# A minibinder against a helical face of a plant cytochrome P450

A tryptophan sits in the middle of this site, one helical turn from a phenylalanine, and together they offer a binder a broad aromatic surface. The target was a cytochrome P450 from a flowering plant (Mesangiospermae), possibly just one domain of it, and the binder had 72 residues. None of these binders was made or assayed, so every structure and binding effect here is a prediction.

Target sequence: MDDIIAECKNFFFAGHDTTLQLLTWTMFLLSTHQEWMEKLRKEVRMVCSDEVPTGDMLNKLKLVNMFLLETLRLYGPVSVIMRRAGTDVKLGSIKVPKGTILTIPIATIHRDKEVWGEDADEFKLERFENGVLKAAKHPNALLSFSIGPRSCIGQNFAMIEAKTVIAMILQRELGCKFF

Starting binder: MKRELRAFRLKGKLYLGYFKDGRLVSLMELDENGKPIKPVNPYMENIPPDEIDDASPEEERRALEEFFRRLR

Backbone model:
Amino acid sequence: MDDIIAECKNFFFAGHDTTLQLLTWTMFLLSTHQEWMEKLRKEVRMVCSDEVPTGDMLNKLKLVNMFLLETLRLYGPVSVIMRRAGTDVKLGSIKVPKGTILTIPIATIHRDKEVWGEDADEFKLERFENGVLKAAKHPNALLSFSIGPRSCIGQNFAMIEAKTVIAMILQRELGCKFF
Amino acid sequence: MKRELRAFRLKGKLYLGYFKDGRLVSLMELDENGKPIKPVNPYMENIPPDEIDDASPEEERRALEEFFRRLR
Repeated sequence: MDDIIAECKNFFFAGHDTTLQLLTWTMFLLSTHQEWMEKLRKEVRMVCSDEVPTGDMLNKLKLVNMFLLETLRLYGPVSVIMRRAGTDVKLGSIKVPKGTILTIPIATIHRDKEVWGEDADEFKLERFENGVLKAAKHPNALLSFSIGPRSCIGQNFAMIEAKTVIAMILQRELGCKFF
Repeated sequence: MKRELRAFRLKGKLYLGYFKDGRLVSLMELDENGKPIKPVNPYMENIPPDEIDDASPEEERRALEEFFRRLR
């Protein structure tokens, strides 16, 4: 039994370091949402069969993508960002002098009911059924992809890696028959 | 780099946590039988390292078995 658990841990930790934080949250969420686990497995097997997922296959994994986007919304790795005002700006009725440091609370915005609805605290991948731009009352409400030019590149790579690993987990046993 | 998946108690509640280089990264609340209940919001928890009590070996075994069973 202890050897079996050790093998399962090895497969759990096989992912790349850059995606592992997203993967651990995703696996925790899958373990508590068995109906989604079954639906995602069905999707992966229909699209990928038992083959190594290709880029074209990954693009067809709609439910997997929705699950990962909702994971990023609630459990994303960046909770705040800071911006320095390059000029005097006005945010509504508030005048912000040049040089002021603005803190953008990403984690709070991702849970804001005025942005996401009364179920903002719930894990509901259906909110992304029509894409990331239509998931909330504001098209840029999922700030994980719109923080800035350089951060978008890193998160896109992490999404591709995460989709690949999740698809491989869902399409078959990762060598652990008791997993 | 050191990656650990451990069961522990914080203020009496049982959790399964992912630790990277000794730092808690992700965690999930468990019931007393080791069944996954829900992931916990990492931004709303202040978890000092010295307040974490290791779960018993039996508690950890049950939690890990149930967690991996659910990922089948």

In the starting model, the binder's strands and loops lay over the target helix bearing W25 and F28. The binder's own helix ran from target I5 and K9 toward M27 and S31. All substitutions were in the binder, and each mutant was built on and compared with the incumbent, the best design up to that point.

## The sheet and its flanking loops

The first mutant was P36S+Y43N. Binder P36 had rested on target S31, while Y43 lay against target S79 and hydrogen-bonded to the backbone of G76. Set against the starting design, the mutant was predicted to bind far more weakly. It could not be placed on the target with confidence, so I can only suspect that losing a rigid proline, a long aromatic side chain or both unsettled the loops.

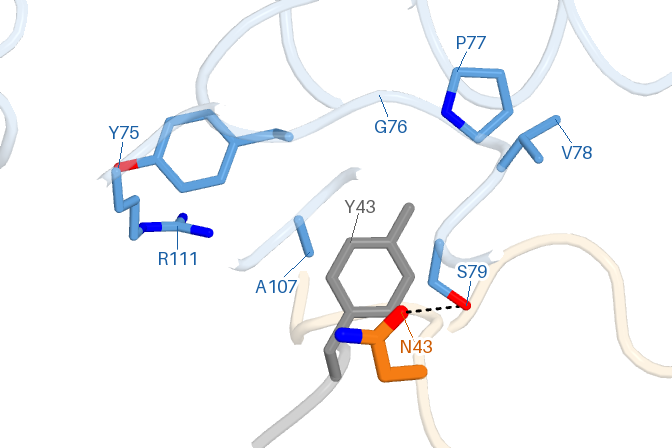
Y43N near target G76, S79 and A107, with the old side chain gray, the new one orange and target residues blue. Only one of the repeated predictions is pictured each time, with dashes for its possible hydrogen bonds; the text follows the consensus of the predictions, so the two can differ.

In Y18A+M44Y, binder Y18 had covered target F13, L20 and T24, whereas M44 had no consistent partner. The mutant showed greatly reduced binding in the prediction. No reliable pose emerged. Removing the ring at 18 may have left a hollow over the target helix, though the added bulk at 44 could also have contributed.

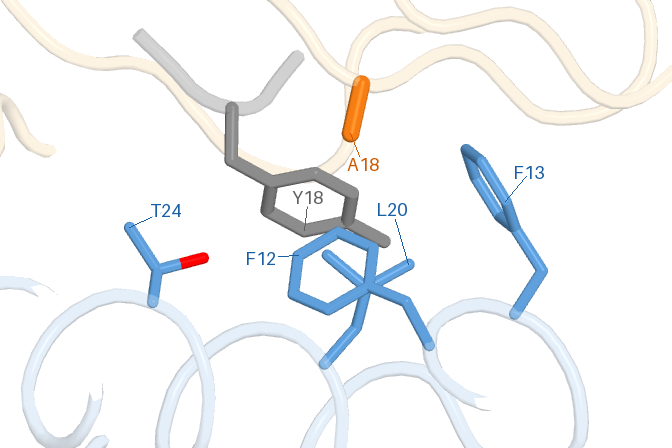
Y18A beside target F12, F13, L20 and T24.

Next came L16K+S26E. Binder L16 had grazed target F28, and S26 had sat against W25 and F28, hydrogen-bonding to T24 and W25. Against the incumbent, the pair was predicted to make a much poorer binder. Its placement was uncertain, but both substitutions put charges near aromatic surface, where shedding water would probably be costly.

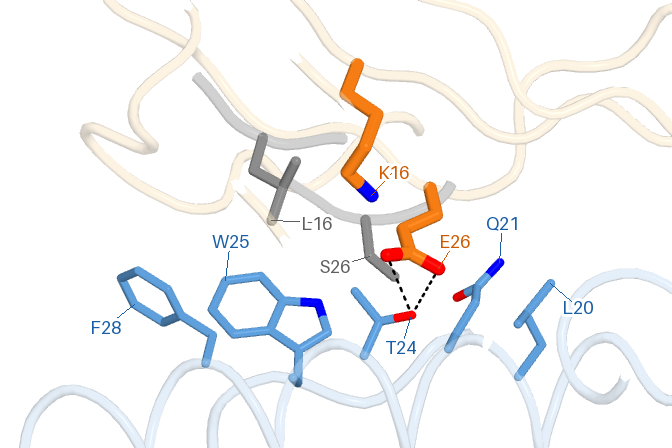
S26E and L16K with target T24, W25 and F28.

## Where the sheet and helix meet the target

S26A+F68L removed that serine's hydroxyl and replaced binder F68, which had touched target C8, K9, F12 and F179. With these substitutions the modelled hold on the target tightened, and the mutant became the incumbent. A26 nestled against target T24, W25 and F28, and L68 against I4, I5 and C8. Binder E60 also gained a salt bridge to target K9. Smaller nonpolar side chains may have let the binder seat better, though neither substitution can take the credit alone.

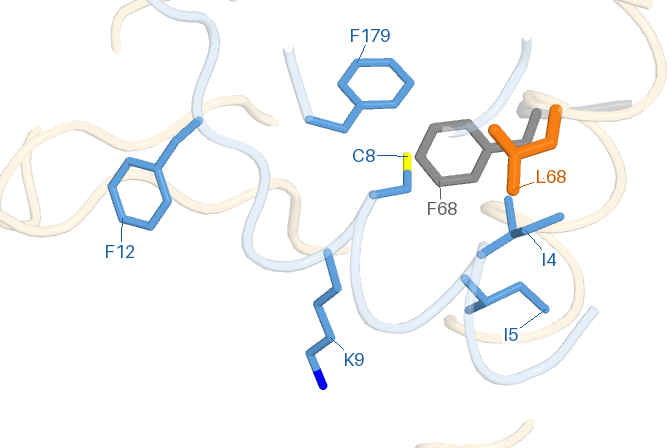
F68L among target I4, I5, C8, K9 and F12.

R3I+L5I altered the first strand. Binder R3 had formed a salt bridge with target D17 and leaned on L20; binder L5 had touched target C8 and F28, with a backbone hydrogen bond to K9. Compared with the incumbent, this mutant was expected to bind far more weakly. I3 only brushed target K9 and L20, and I5 kept just C8. The loss of the D17 salt bridge, along with that between binder E60 and target K9, was a plausible cause.

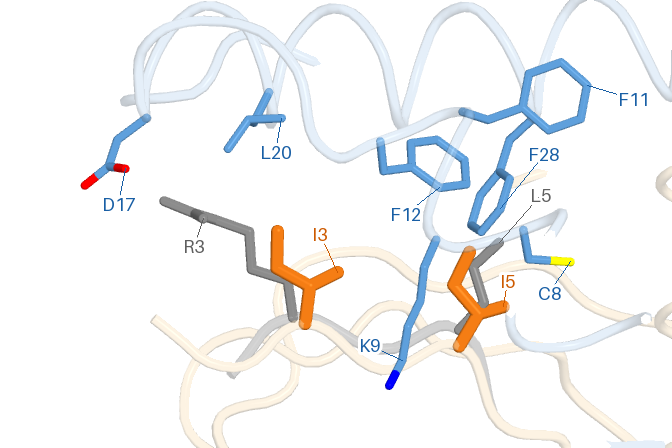
R3I and L5I near target C8, K9, D17, L20 and F28.

In E4K+F67W, binder E4 had scarcely reached target K9, while F67 had lain among C8, M27, F28 and S31. The mutant showed sharply reduced predicted binding. K4 skimmed target F13, and W67 kept M27 and F28 but traded C8 and S31 for F12. Binder R3 lost its salt bridge too. The indole may have been too large, although the charge reversal was not tried separately.

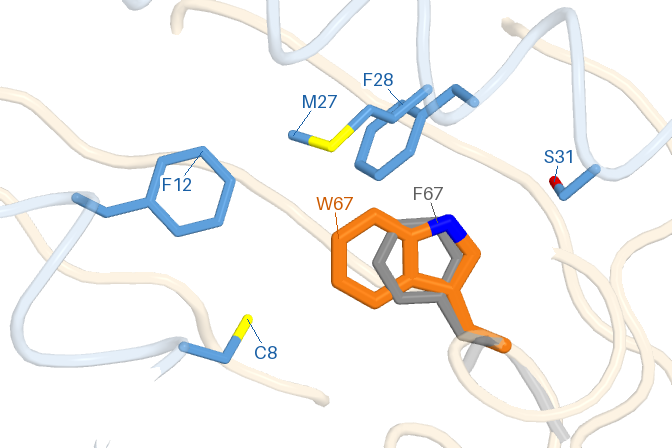
F67W among target C8, F12, M27, F28 and S31.

A26S+L27I restored the serine where binder A26 had met target T24, W25 and F28, and changed binder L27, which had been at the fringe of those two rings. The result was predicted to be a far poorer binder than the incumbent, and it had no dependable pose. A preference for alanine at 26 would fit, but the starting design had docked with serine, so the branched isoleucine may have mattered as well.

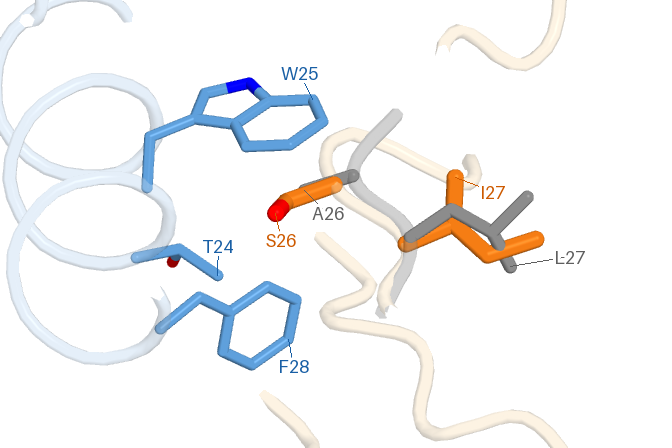
A26S and L27I by target T24, W25 and F28, with the mutant laid onto the earlier design's pose.

## The loop beside the target's tryptophan, and the binder's tail

L27A+N41Q changed two peripheral residues: binder L27 had grazed target W25 and F28, and N41 had just reached target L74, Y75 and R111. The computed hold tightened, and this mutant became the incumbent, carrying S26A+F68L with it. A27 remained marginal, but Q41 lay against target W25 and Y75 and hydrogen-bonded to the backbone of L74. Glutamine's extra methylene probably brought its amide within reach, though trimming residue 27 may also have helped.

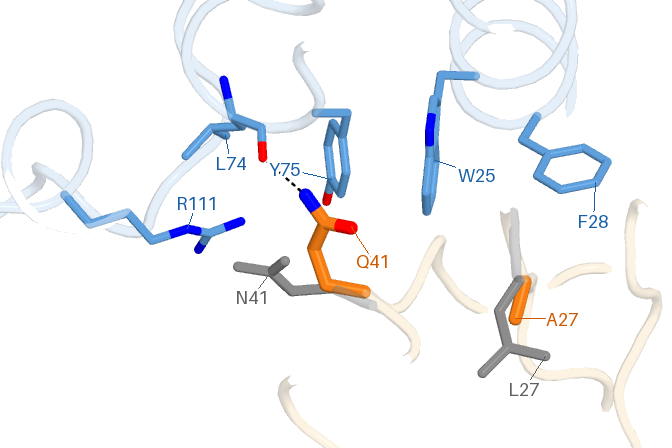
N41Q and L27A with target W25, F28, L74 and Y75.

In L5Y+R72W, binder L5 had touched target F28, and the terminal R72 had rested on target L174, its backbone hydrogen-bonded to R41. Relative to the incumbent, the mutant was predicted to bind more weakly. Yet Y5 added target F12 and a hydrogen bond to T24, and W72 spread over target I169, R172 and L174. Meanwhile binder Q41 lost its contacts, suggesting that the larger rings were accommodated at the loop's expense.

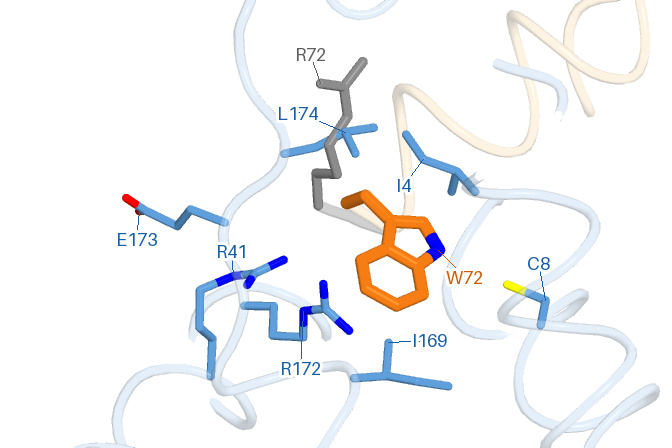
R72W near target R41, I169, R172 and L174.

L16V+Y43F replaced binder L16 and Y43, which had only glancing contact with target F28 and A107, respectively. The mutant showed much reduced binding in the calculation. V16 nevertheless settled against target F28, and F43 against S79 and A107. These contacts did not explain the loss.

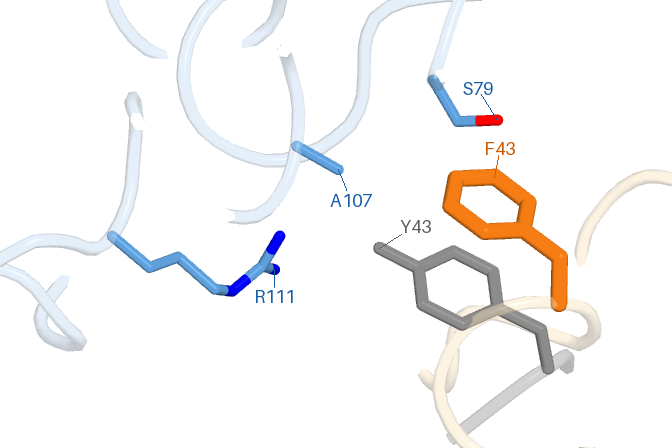
Y43F beside target S79, A107 and R111.

L16I+P42Y revisited that leucine near target F28 and replaced binder P42, which had sat on target W25. Against the incumbent, it was predicted to leave a far poorer binder. I16 met target F28, but Y42 merely brushed R111, and binder Q41 left W25 and L74 to hydrogen-bond with R111. The proline may have held the loop against the tryptophan; equally, position 16 may have disliked a β-branched side chain.

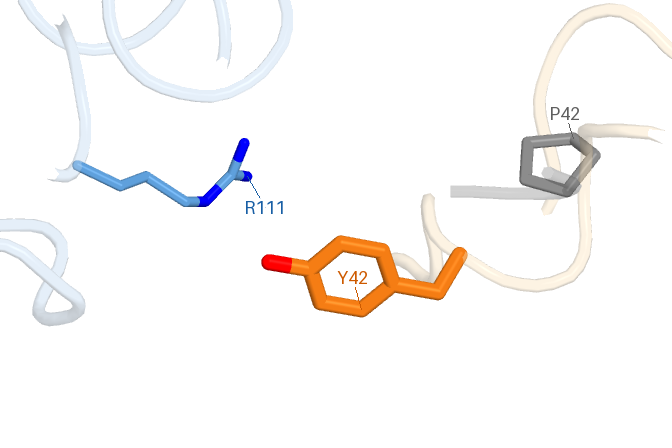
P42Y near target R111, with the old binder laid onto the new pose.

## The end of the binder's helix and the central patch

In Q41H+L71F, binder Q41 had engaged target W25, L74 and Y75, and L71 had lain among target M27, S31, M37 and L174. The predicted hold was essentially unchanged, and the incumbent stayed. H41 kept only target Y75, while F71 added L30 and a backbone hydrogen bond to R41. A gain may have offset a loss, or both substitutions may simply have been tolerated.

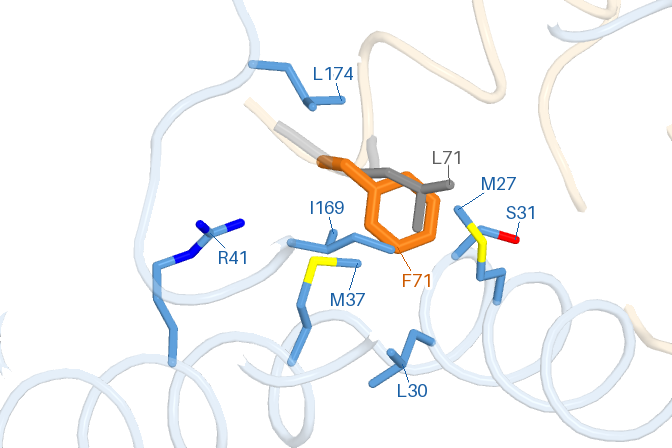
L71F among target M27, L30, M37, R41 and L174.

Y18T+M28I changed the sheet where binder Y18 had touched target T24 and binder M28 had touched target F28. Next to the incumbent, the mutant was expected to bind more weakly. T18 hydrogen-bonded to target T24 and I28 still met F28, but binder L5 and P39 both came away from that ring. The new hydrogen bond apparently did not repay the thinner hydrophobic cover.

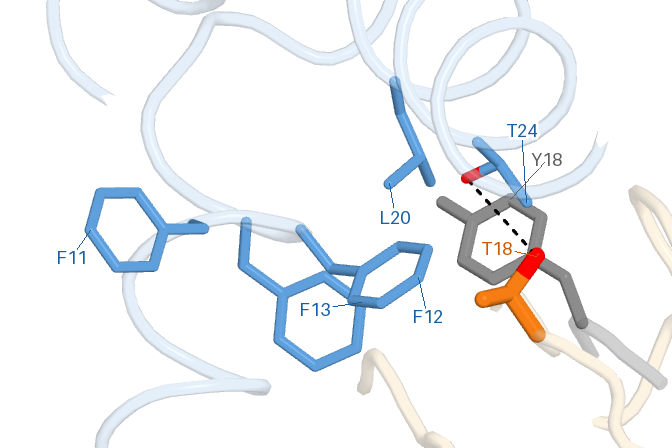
Y18T with target F12, F13, L20 and T24.

In F67W+L71I, binder F67 had contacted target M27, F28 and S31, and L71 had spanned M27, S31, M37 and L174. The mutant showed greatly reduced computed binding. W67 lost target S31, and I71 no longer reached M37 or L174. Tryptophan at 67 had now fared badly with two different partners, strengthening the suspicion that it was too bulky.

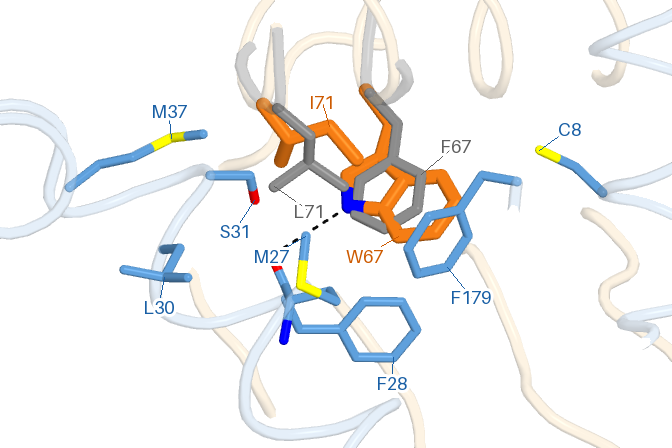
L71I and F67W near target M27, F28, S31 and M37.

A26T+L68M replaced binder A26, which had rested on target W25, and L68, which had rested on target C8. The prediction made this a much poorer binder than the incumbent. T26 added target T24 and M68 added F11, so the contacts offered no clear cause. Still, every mutant that enlarged residue 26 had lost heavily, as one would expect of a cramped position.

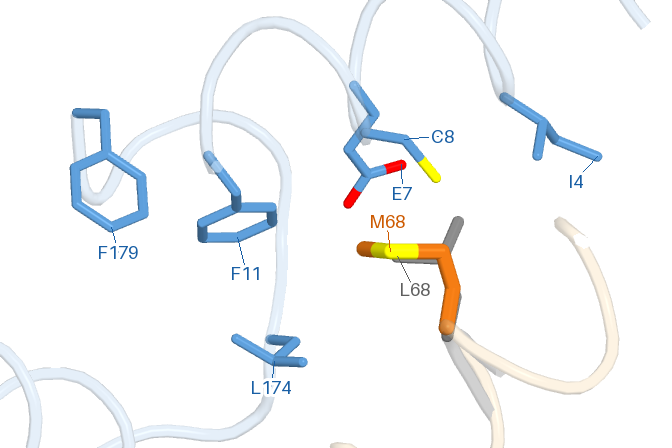
L68M beside target I4, E7, C8 and F11.

In Q41I+R61M, binder Q41 had bridged target W25, L74 and Y75, and R61 had leaned on target I5. The modelled hold loosened greatly. The pose shifted, leaving I41 against target Q21 and T24 and M61 without a steady partner. A purely nonpolar side chain at 41 may have favored a different patch, though losing the charge at 61 could also have mattered.

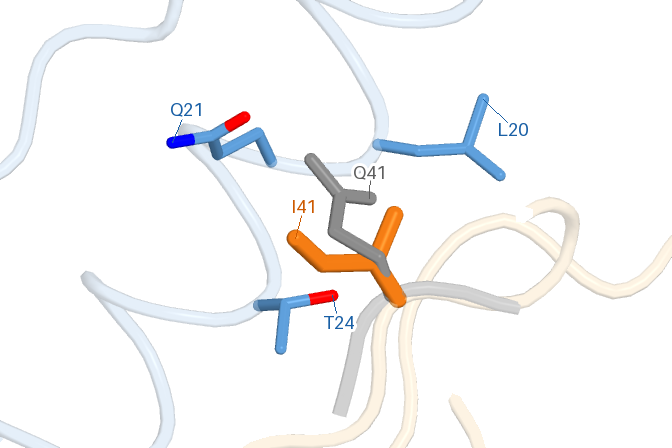
Q41I near target L20, Q21 and T24, with the old binder laid onto the new pose.

A27R+L71F changed binder A27, which had hardly met target W25 and F28, and L71, seated among target M27, S31, M37 and L174. Mutant and incumbent were predicted to bind about equally, so the incumbent stayed. R27 remained peripheral, and F71 again gained target L30 and the backbone bond to R41. Binder Q41 lost target W25 and its hydrogen bond to L74 at no net cost, suggesting that neither contact was indispensable.

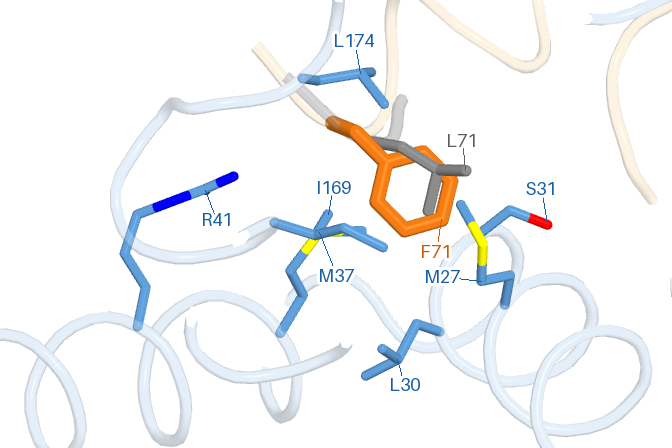
L71F with target M27, L30, S31, M37 and R41.

## The interface as a whole

The best design overall carried S26A+L27A+N41Q+F68L and was predicted to bind far better than the start, with a confidently modelled interface.

Final binder: MKRELRAFRLKGKLYLGYFKDGRLVAAMELDENGKPIKPVQPYMENIPPDEIDDASPEEERRALEEFLRRLR

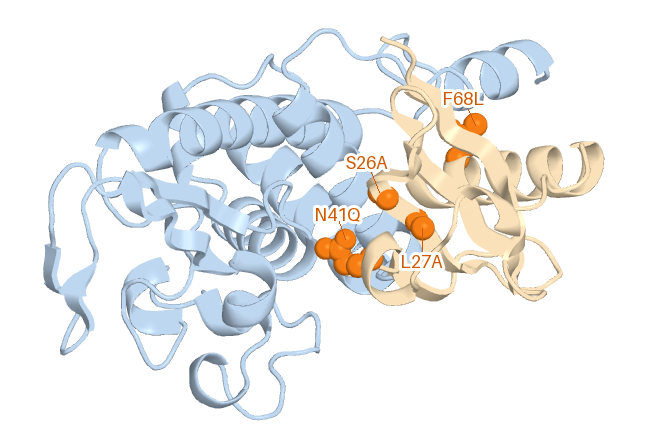
The final complex, with the target pale blue, the binder pale orange and the side chains that differ from the start as orange spheres.

Because substitutions came in pairs, preferences at single positions remain inferences. The predictions favored close, largely nonpolar cover of target W25 and F28, supplied by binder L5, A26, M28, P39, P42 and F67, with Y18 alongside on target T24. Binder position 26 did best as alanine, and 41 as a polar residue able to reach target Y75, either glutamine or, alongside F71, histidine. Along the binder's helix they favored phenylalanine at 67, leucine at 68, and leucine or phenylalanine at 71. Charge suited the rim, where binder R3 and K20 paired with target D17 and binder E60 with target K9, and where binder position 27 accepted arginine.

The predictions argued against charge or bulk at binder position 26, tryptophan at 67 and isoleucine at 41, and against giving up R3, L16, Y18, Y43 or the loop prolines P36 and P42. Extra contacts often came with weaker predicted binding, and the designs that fared best covered the target's aromatic pair with side chains that seemed to fit without crowding.